# Designing a minibinder against the toxin RelE

The target is RelE, the toxin of a bacterial toxin–antitoxin pair, also called an addiction module. The binding site spans strands near its N-terminus, a loop and neighboring helices. The binder, an 83-residue miniprotein, meets this surface mainly with its first strand and second helix.

Target sequence: MTLTTLYSGQEYIISALIINRHCLVQEFLLGLDKQSEVQILSLLKRTGDNGPSINGEKFKHLKGKIYELKTRTGVRVLSFFGEGKSLILTHGFFKPSKKKLQFEIGKAAEWEKTYQEHIKTQKKEKR

Starting binder: NKKKTIYTFLYKNVEIEATVRDDGKVSVKLSFYGGIDKKKKKKLKKLAKKFKESLKKAVKKGKIDKAMAIYMKFAKKMKKILD

Computed backbone of the complex, before any changes:
């Protein structure tokens, strides 16, 4: 598990997970229509420059450590907070049913757990 | 005191990694994991060079905030070469 930087903002670094040499966020972004691409890239930029939105319309807490970025076009990107001022994106999808959302939250939570284990292991190696 | 930002694009068996330092230094690394057609490899090497040049230009103009848009543009071109 590694990270790629999508946007180095004034307040937050926005990164995406790389799992088994796949970046699900990058693959999802590449498949978007133009309006959706513009909206999500603008949201990532604003999030990085100003920090996550506090009003909750475009950045919402879902469960545990998992947060959702959303656009008016129906794009959803799940995330969790990483080390320092960083937001780590796990994967994206279009506006889901309630059952699909719970499934996607579960996936993000498992990846967040794996991230924490990797950070813990890296700290041991430096000691 | 020198910060760096790493942009990594992975698609199929190819990785492109760009490093942008706050002192203006830009590097781009292209890696191949497995077999790839010789003509596609040549096209990807050209693409990586153009990507590095675009990042250097943005850095020189003080437009580092444009790096995400530049990255997405070249990621789409890389995908077209590999598809």
């Amino acid at each position: 598990m590694t990270l790629t930087t999508l946007y180095s903002g004034q307040e937050y670094i926005i990164s995406a997970l790389i799992i088994n040499r796949h970046c699900l966020v990058q693959e999802f972004l590449l498949g978007l229509d133009k309006q959706s691409e513009v909206q999500i890239l603008s949201l990532l930029k604003r999030t990085g420059d100003n920090g996550p939105s506090i009003n909750g319309e475009k950045f919402k807490h879902l469960k545990g450590k998992i947060y959702e970025l959303k656009t008016r076009t129906g794009v959803r990107v799940l995330s969790f907070f990483g080390e320092g001022k960083s937001l780590i994106l796990t994967h994206g999808f279009f506006k889901p049913s309630k059952k699909k959302l719970q499934f996607e939250i579960g996936k993000a939570a498992e990846w967040e757990k794996t991230y924490q284990e990797h950070i813990k292991t890296q700290k041991k190696e430096k000691r | 005191n020198k910060k760096k930002t790493i942009y990594t694009f992975l698609y199929k068996n190819v990785e492109i990694e760009a490093t942008v330092r706050d002192d203006g230094k830009v590097s781009v690394k292209l890696s191949f994991y497995g077999g790839i057609d010789k003509k596609k490899k040549k096209k990807l090497k050209k693409l990586a060079k153009k990507f590095k040049e675009s990042l250097k230009k943005a850095v020189k103009k003080g437009k580092i905030d444009k790096a995400m848009a530049i990255y997405m543009k070249f990621a789409k071109k890389m995908k077209k070469i590999l598809d």

All structures and outcomes here are computed, not measured. Each step alters the working design, meaning the best binder so far, and is compared with it. Substitutions always refer to the binder.

## Step 1: p.Tyr33Ala

What happens when loop residue Tyr33 shrinks to alanine?

Prediction: Binding is essentially unchanged. Tyrosine rests against target Arg21, which alanine hardly reaches, while binder Thr8 gains a hydrogen bond to target Thr4. The ring seems dispensable here, but with nothing gained, Tyr33 stays.

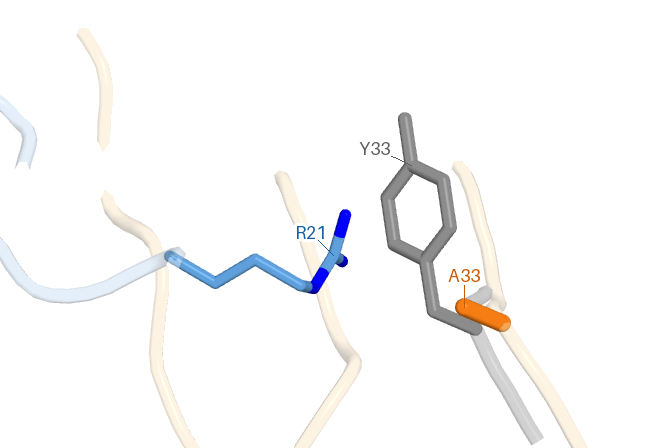
The p.Tyr33Ala substitution beside target Arg21, with the old side chain gray, the new one orange and target residues blue. These views use one predicted model apiece and draw its polar contacts as dashes; the text follows the consensus of the predictions, so the two can differ.

## Step 2: p.Met72Ile

How does branched isoleucine compare with flexible methionine in the second helix?

Prediction: The two bind about equally. Methionine touches target Leu29 and Leu41; isoleucine keeps Leu29 and trades Leu41 for Leu30 and Glu37. A backbone hydrogen bond between binder Ile6 and target Thr5 also disappears. Gains and losses may cancel, and Met72 remains.

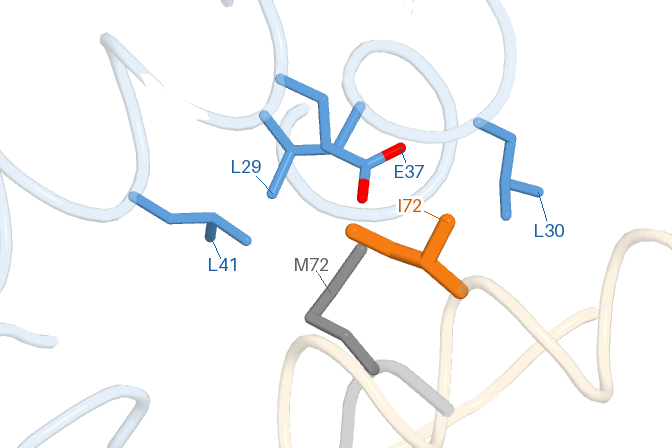
The p.Met72Ile substitution with target Leu29, Leu30, Glu37 and Leu41.

## Step 3: p.Lys79Arg

Does the kind of positive side chain matter farther along this helix?

Prediction: Binding hardly shifts. Both lysine and arginine merely graze target Leu30, so a conservative swap probably has little to act on. The working design is unchanged.

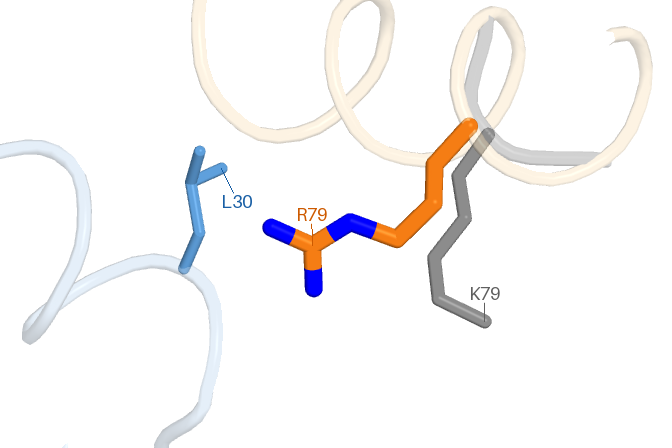
The p.Lys79Arg substitution near target Leu30, with the old binder overlaid on the new pose.

## Step 4: p.Met72Phe and p.Ala75Leu

What do bulkier hydrophobic residues do on adjacent turns of the second helix?

Prediction: This variant is expected to be a much stronger binder. Phe72 keeps methionine's contacts with target Leu29 and Leu41 and also reaches Leu6. Leu75 settles against target Leu30, which alanine only brushed. Binder Phe9, on the first strand, picks up target Gln26 and Glu27.

Fuller burial of the target's leucines is a likely reason, though neither substitution can be credited alone. Both enter the working design.

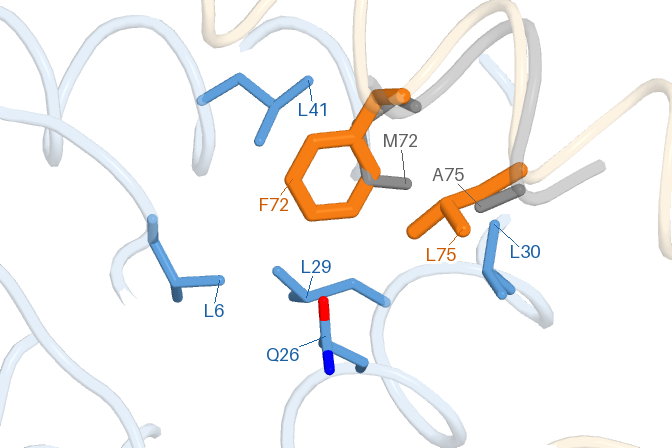
The p.Met72Phe and p.Ala75Leu substitutions with target Leu6, Gln26, Leu29, Leu30 and Leu41.

## Step 5: p.Phe32Asp

What follows when a ring in the third strand becomes an acid?

Prediction: Binding is much weaker. Neither residue touches the target steadily, yet the first strand's contacts shift, with binder Phe9 losing target Gln26 and Glu27. Phe32 may support the binder's own fold, a role that a small, charged residue would fill poorly. It is retained.

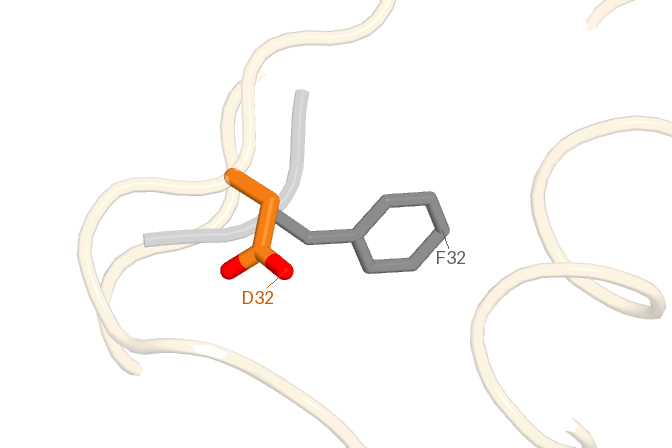
The p.Phe32Asp substitution, with no target residue near enough to draw.

## Step 6: p.Phe9Glu and p.Leu10Tyr

How does the first strand respond to an acid at position 9 and a ring at position 10?

Prediction: The result is expected to be a far weaker binder. Phe9 had lain against target Gln26, Glu27 and Leu30, and Leu10 against Arg21. The variant has no reliable modelled placement, so its contacts cannot be read. An acid beside target Glu27 and Leu30 is plausibly unfavorable, but either change could contribute. Both are discarded.

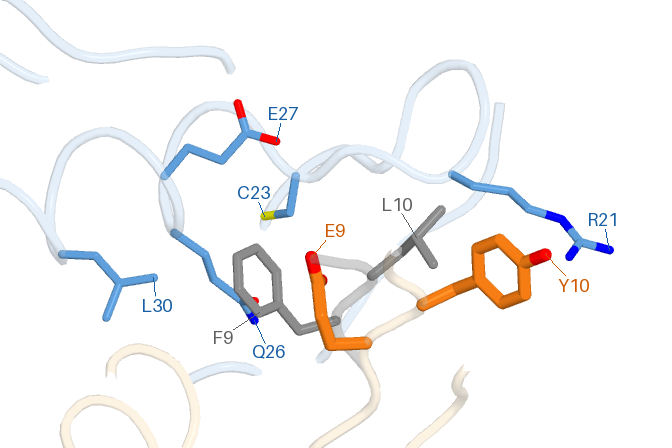
The p.Phe9Glu and p.Leu10Tyr substitutions with target Arg21, Cys23, Gln26, Glu27 and Leu30.

## Step 7: p.Thr5Leu

What if a polar residue early in the first strand becomes leucine?

Prediction: Binding is stronger. Old and new side chains both lie against target Thr5, and binder Met68 loses its contact with target Lys45, so the contacts do not explain the gain. Leucine may simply cover more nonpolar surface. Leu5 joins the working design.

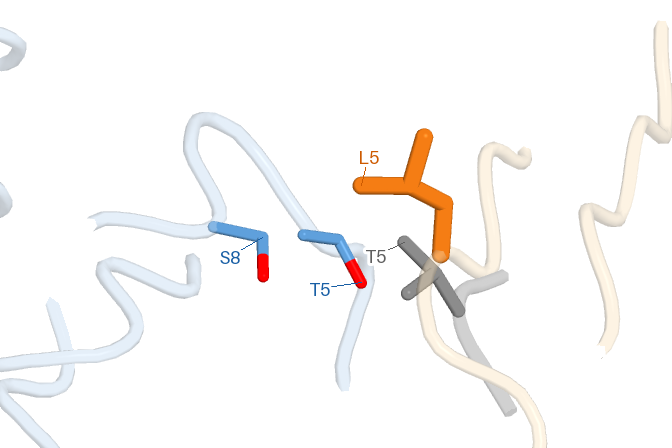
The p.Thr5Leu substitution with target Thr5 and Ser8.

## Step 8: p.Asp65Trp

How does tryptophan fare in place of an acid on the second helix?

Prediction: It makes for a weaker binder. Like aspartate, it touches target Tyr7. Binder Tyr33 gains a hydrogen bond to target Arg21, but binder Leu10 loses Arg21 and binder Met68 loses target Leu44. The bulky ring may disturb nearby packing, or the negative charge may be missed. Asp65 stays.

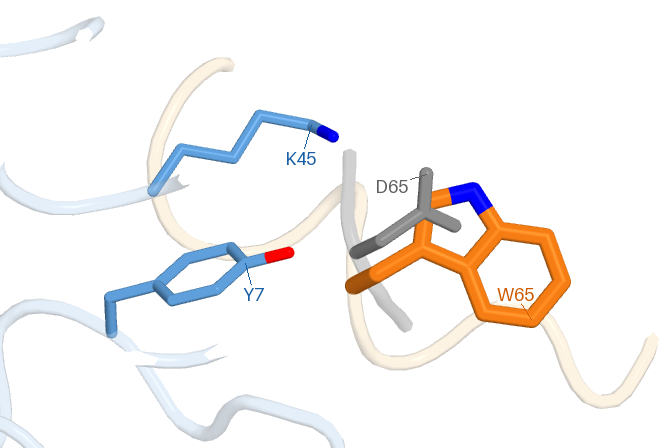
The p.Asp65Trp substitution with target Tyr7 and Lys45.

## Step 9: p.Leu5Thr and p.Phe9Leu

What comes of restoring threonine at position 5 while placing leucine at position 9?

Prediction: Binding is much weaker. Position 5 still touches target Thr5, but Leu9 keeps only target Gln26, giving up Glu27 and Leu30. Undoing step 7 presumably explains part of the drop, and its size suggests that leucine also fails to cover the ring's footprint. Neither change is kept.

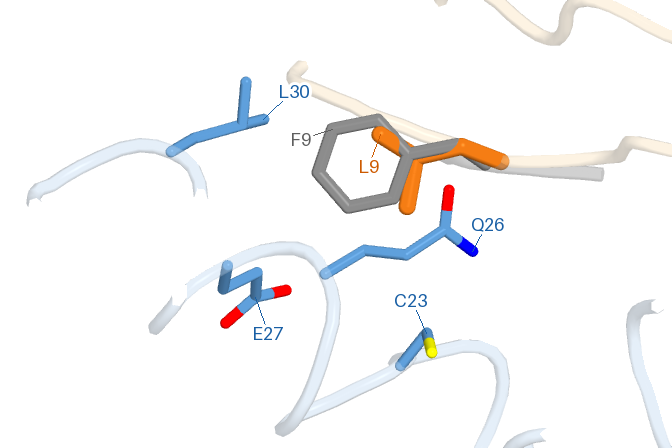
The p.Phe9Leu substitution with target Cys23, Gln26, Glu27 and Leu30.

## Step 10: p.Asp65Glu

Does lengthening the acid at position 65 make a difference?

Prediction: Binding stays about level. Glutamate touches target Tyr7 as aspartate does, and binder Phe72 adds target Leu30. Taken with step 8, this suggests that either acid suits the position better than a bulky ring. Asp65 remains.

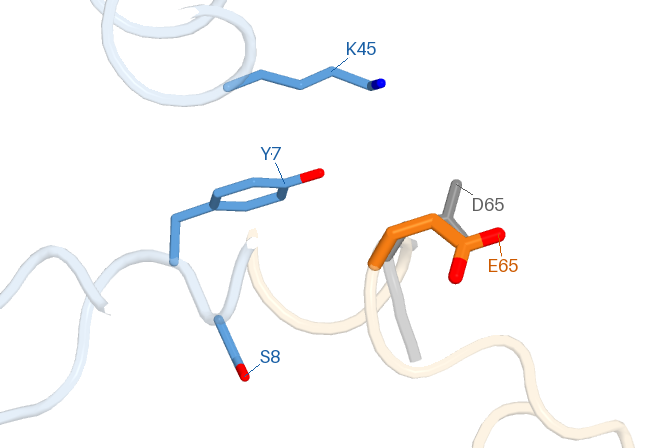
The p.Asp65Glu substitution with target Tyr7, Ser8 and Lys45.

## Step 11: p.Leu10Trp

What does a large ring do at position 10 of the first strand?

Prediction: This design is expected to be a weaker binder. Tryptophan leans on target Arg21, as leucine does. Elsewhere, binder Phe72 gains target Leu30 and binder Lys76 loses its packing against target Glu37. These shifts offer no clear explanation, though the extra bulk finds no new partner. Leu10 stays.

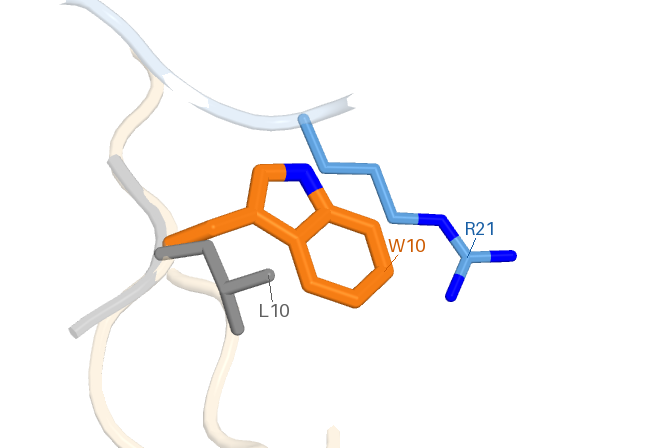
The p.Leu10Trp substitution beside target Arg21.

## Step 12: p.Glu15Phe

What happens when an acid on the second strand becomes phenylalanine?

Prediction: Binding is weaker. Glu15 forms a salt bridge with target Arg21, whereas phenylalanine finds no lasting target contact. Losing that charge pair probably outweighs a new contact between binder Phe9 and target Cys23. Glu15 is kept.

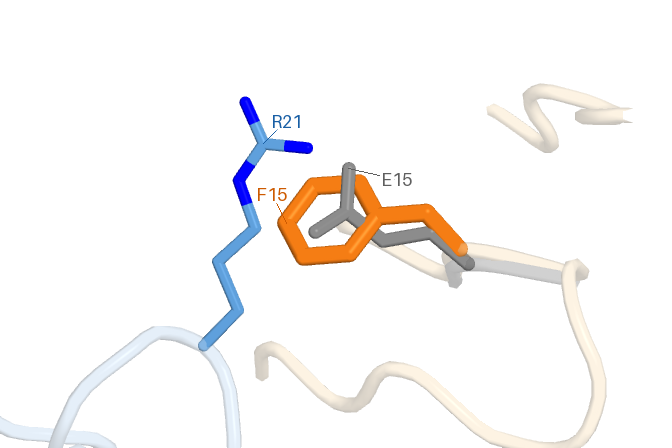
The p.Glu15Phe substitution near target Arg21.

## Step 13: p.Phe72Met and p.Leu75Phe

Can the helix carry its ring at position 75, with methionine at 72?

Prediction: This arrangement is expected to be a much weaker binder. Met72 holds target Leu29 but lets go of Leu6 and Leu41. Phe75 touches target Gln26 as well as Leu30, while binder Phe9 loses target Gln26 and Glu27. The relocated ring may crowd Phe9 while leaving the leucines less covered, although the substitutions cannot be judged separately. Phe72 and Leu75 remain.

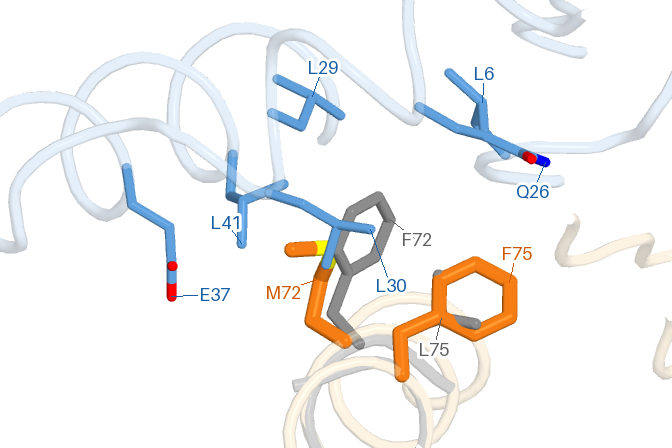
The p.Phe72Met and p.Leu75Phe substitutions with target Leu6, Gln26, Leu29, Leu30, Glu37 and Leu41.

## Step 14: p.Phe9Ser

How does small, polar serine perform at position 9?

Prediction: Binding is far weaker. The ring that spanned target Gln26, Glu27 and Leu30 is gone, and the binder can no longer be placed with confidence. Since only Phe9 changes, this points to it as an anchor, and it stays.

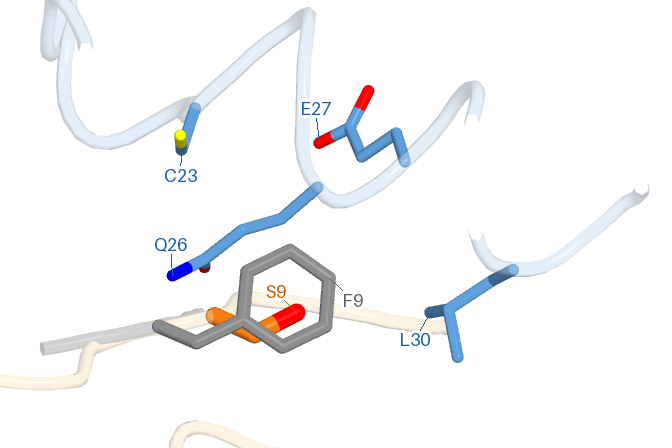
The p.Phe9Ser substitution with target Cys23, Gln26, Glu27 and Leu30.

## Step 15: p.Thr8Arg

What does a long, positive side chain do at position 8 of the first strand?

Prediction: The variant is expected to be a stronger binder. Arginine preserves threonine's backbone hydrogen bonds to target Thr4 and Gln26 and its contact with Ile18. Binder Tyr33 gains a hydrogen bond to target Arg21, but that bond also appears in the weaker variant of step 8, so the cause remains unclear. Arg8 enters the working design.

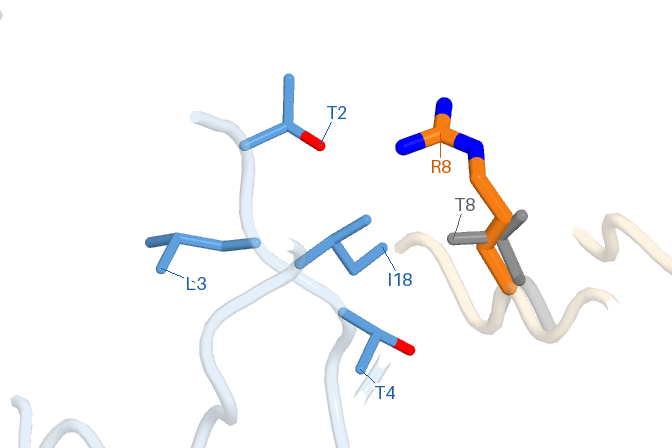
The p.Thr8Arg substitution with target Thr2, Leu3, Thr4 and Ile18.

## Step 16: p.Phe9Tyr

What is the effect of adding a hydroxyl to the ring at position 9?

Prediction: Binding is weaker. Tyrosine keeps target Gln26, Glu27 and Leu30 and adds a hydrogen bond to Glu27. Binder Lys79 also forms a salt bridge with target Glu27, while binder Lys76 loses its packing against target Glu37. The new polar bonds may not repay the cost of stripping water from these groups. Phe9 is retained.

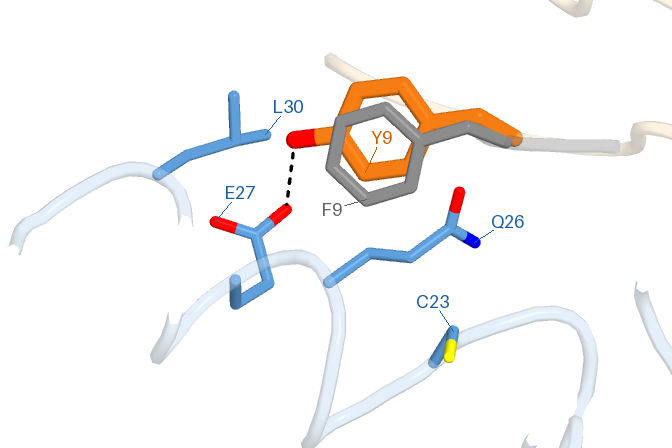
The p.Phe9Tyr substitution with target Cys23, Gln26, Glu27 and Leu30.

## Step 17: p.Glu15Asp and p.Phe72His

How do a shorter acid on the second strand and a polar ring on the second helix fare together?

Prediction: The pair is expected to give a much weaker binder. Asp15 loses the salt bridge to target Arg21, probably for lack of reach. His72 hydrogen-bonds to target Gln26 and Glu37 and touches Leu29, Leu30 and Leu41, but gives up Leu6. Binder Arg8 also loses its backbone hydrogen bond to target Gln26. A polar ring among leucines may be costly, though the loss cannot be assigned to one substitution. Neither is adopted.

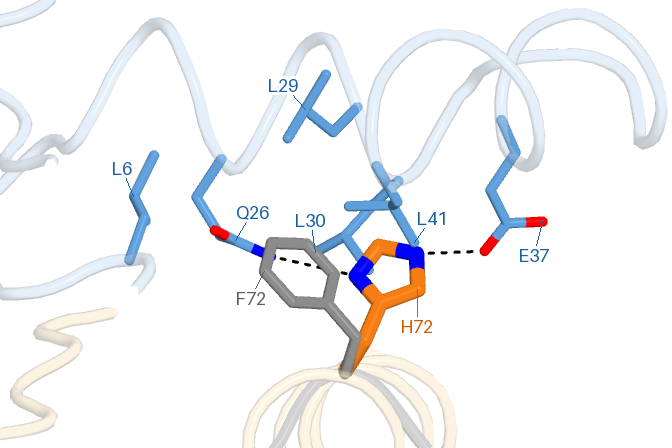
The p.Phe72His substitution with target Leu6, Gln26, Leu29, Leu30, Glu37 and Leu41.

## The final design

The best design overall comes from step 15 and carries p.Thr5Leu, p.Thr8Arg, p.Met72Phe and p.Ala75Leu. Its interface is modelled with confidence, and it is expected to be a much stronger binder than the starting design.

Final binder: NKKKLIYRFLYKNVEIEATVRDDGKVSVKLSFYGGIDKKKKKKLKKLAKKFKESLKKAVKKGKIDKAMAIYFKFLKKMKKILD

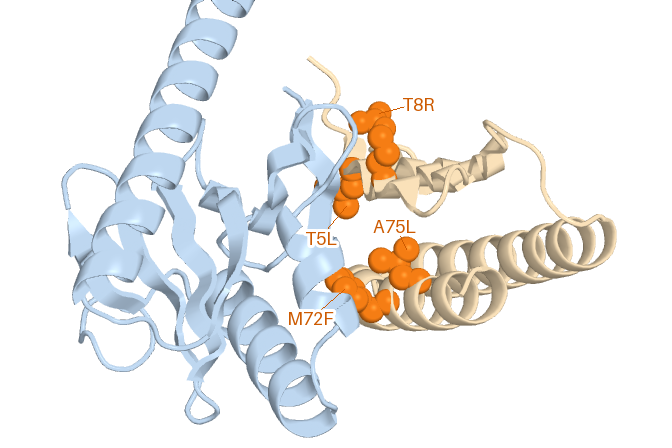
The final complex, with the target pale blue, the binder pale orange and side chains that differ from the start shown as orange spheres.

## What this target wants from a binder

The predictions favor hydrophobic cover for the target's leucines. On the binder's second helix, Phe72 and Leu75 together meet target Leu6, Leu29, Leu30 and Leu41, while Met68 extends the patch to target Tyr7 and Leu44. On the first strand, phenylalanine is preferred at position 9, across target Gln26, Glu27 and Leu30.

The same strand makes backbone hydrogen bonds with target Thr4 and Thr5, and does better with leucine at position 5 and arginine at 8 than with threonine. Around target Arg21, the predictions favor binder Leu10 and a salt bridge from Glu15. Either acid serves at binder position 65, and positions 33 and 79 tolerate the changes tried.

The predictions argue against small or polar replacements for binder Phe9, bulky rings at positions 10, 15 and 65, and an acid in place of Phe32, even though it lies outside the interface. Variants that give up Phe72 also fare poorly, albeit always alongside another change. Extra hydrogen bonds alone do not assure stronger predicted binding.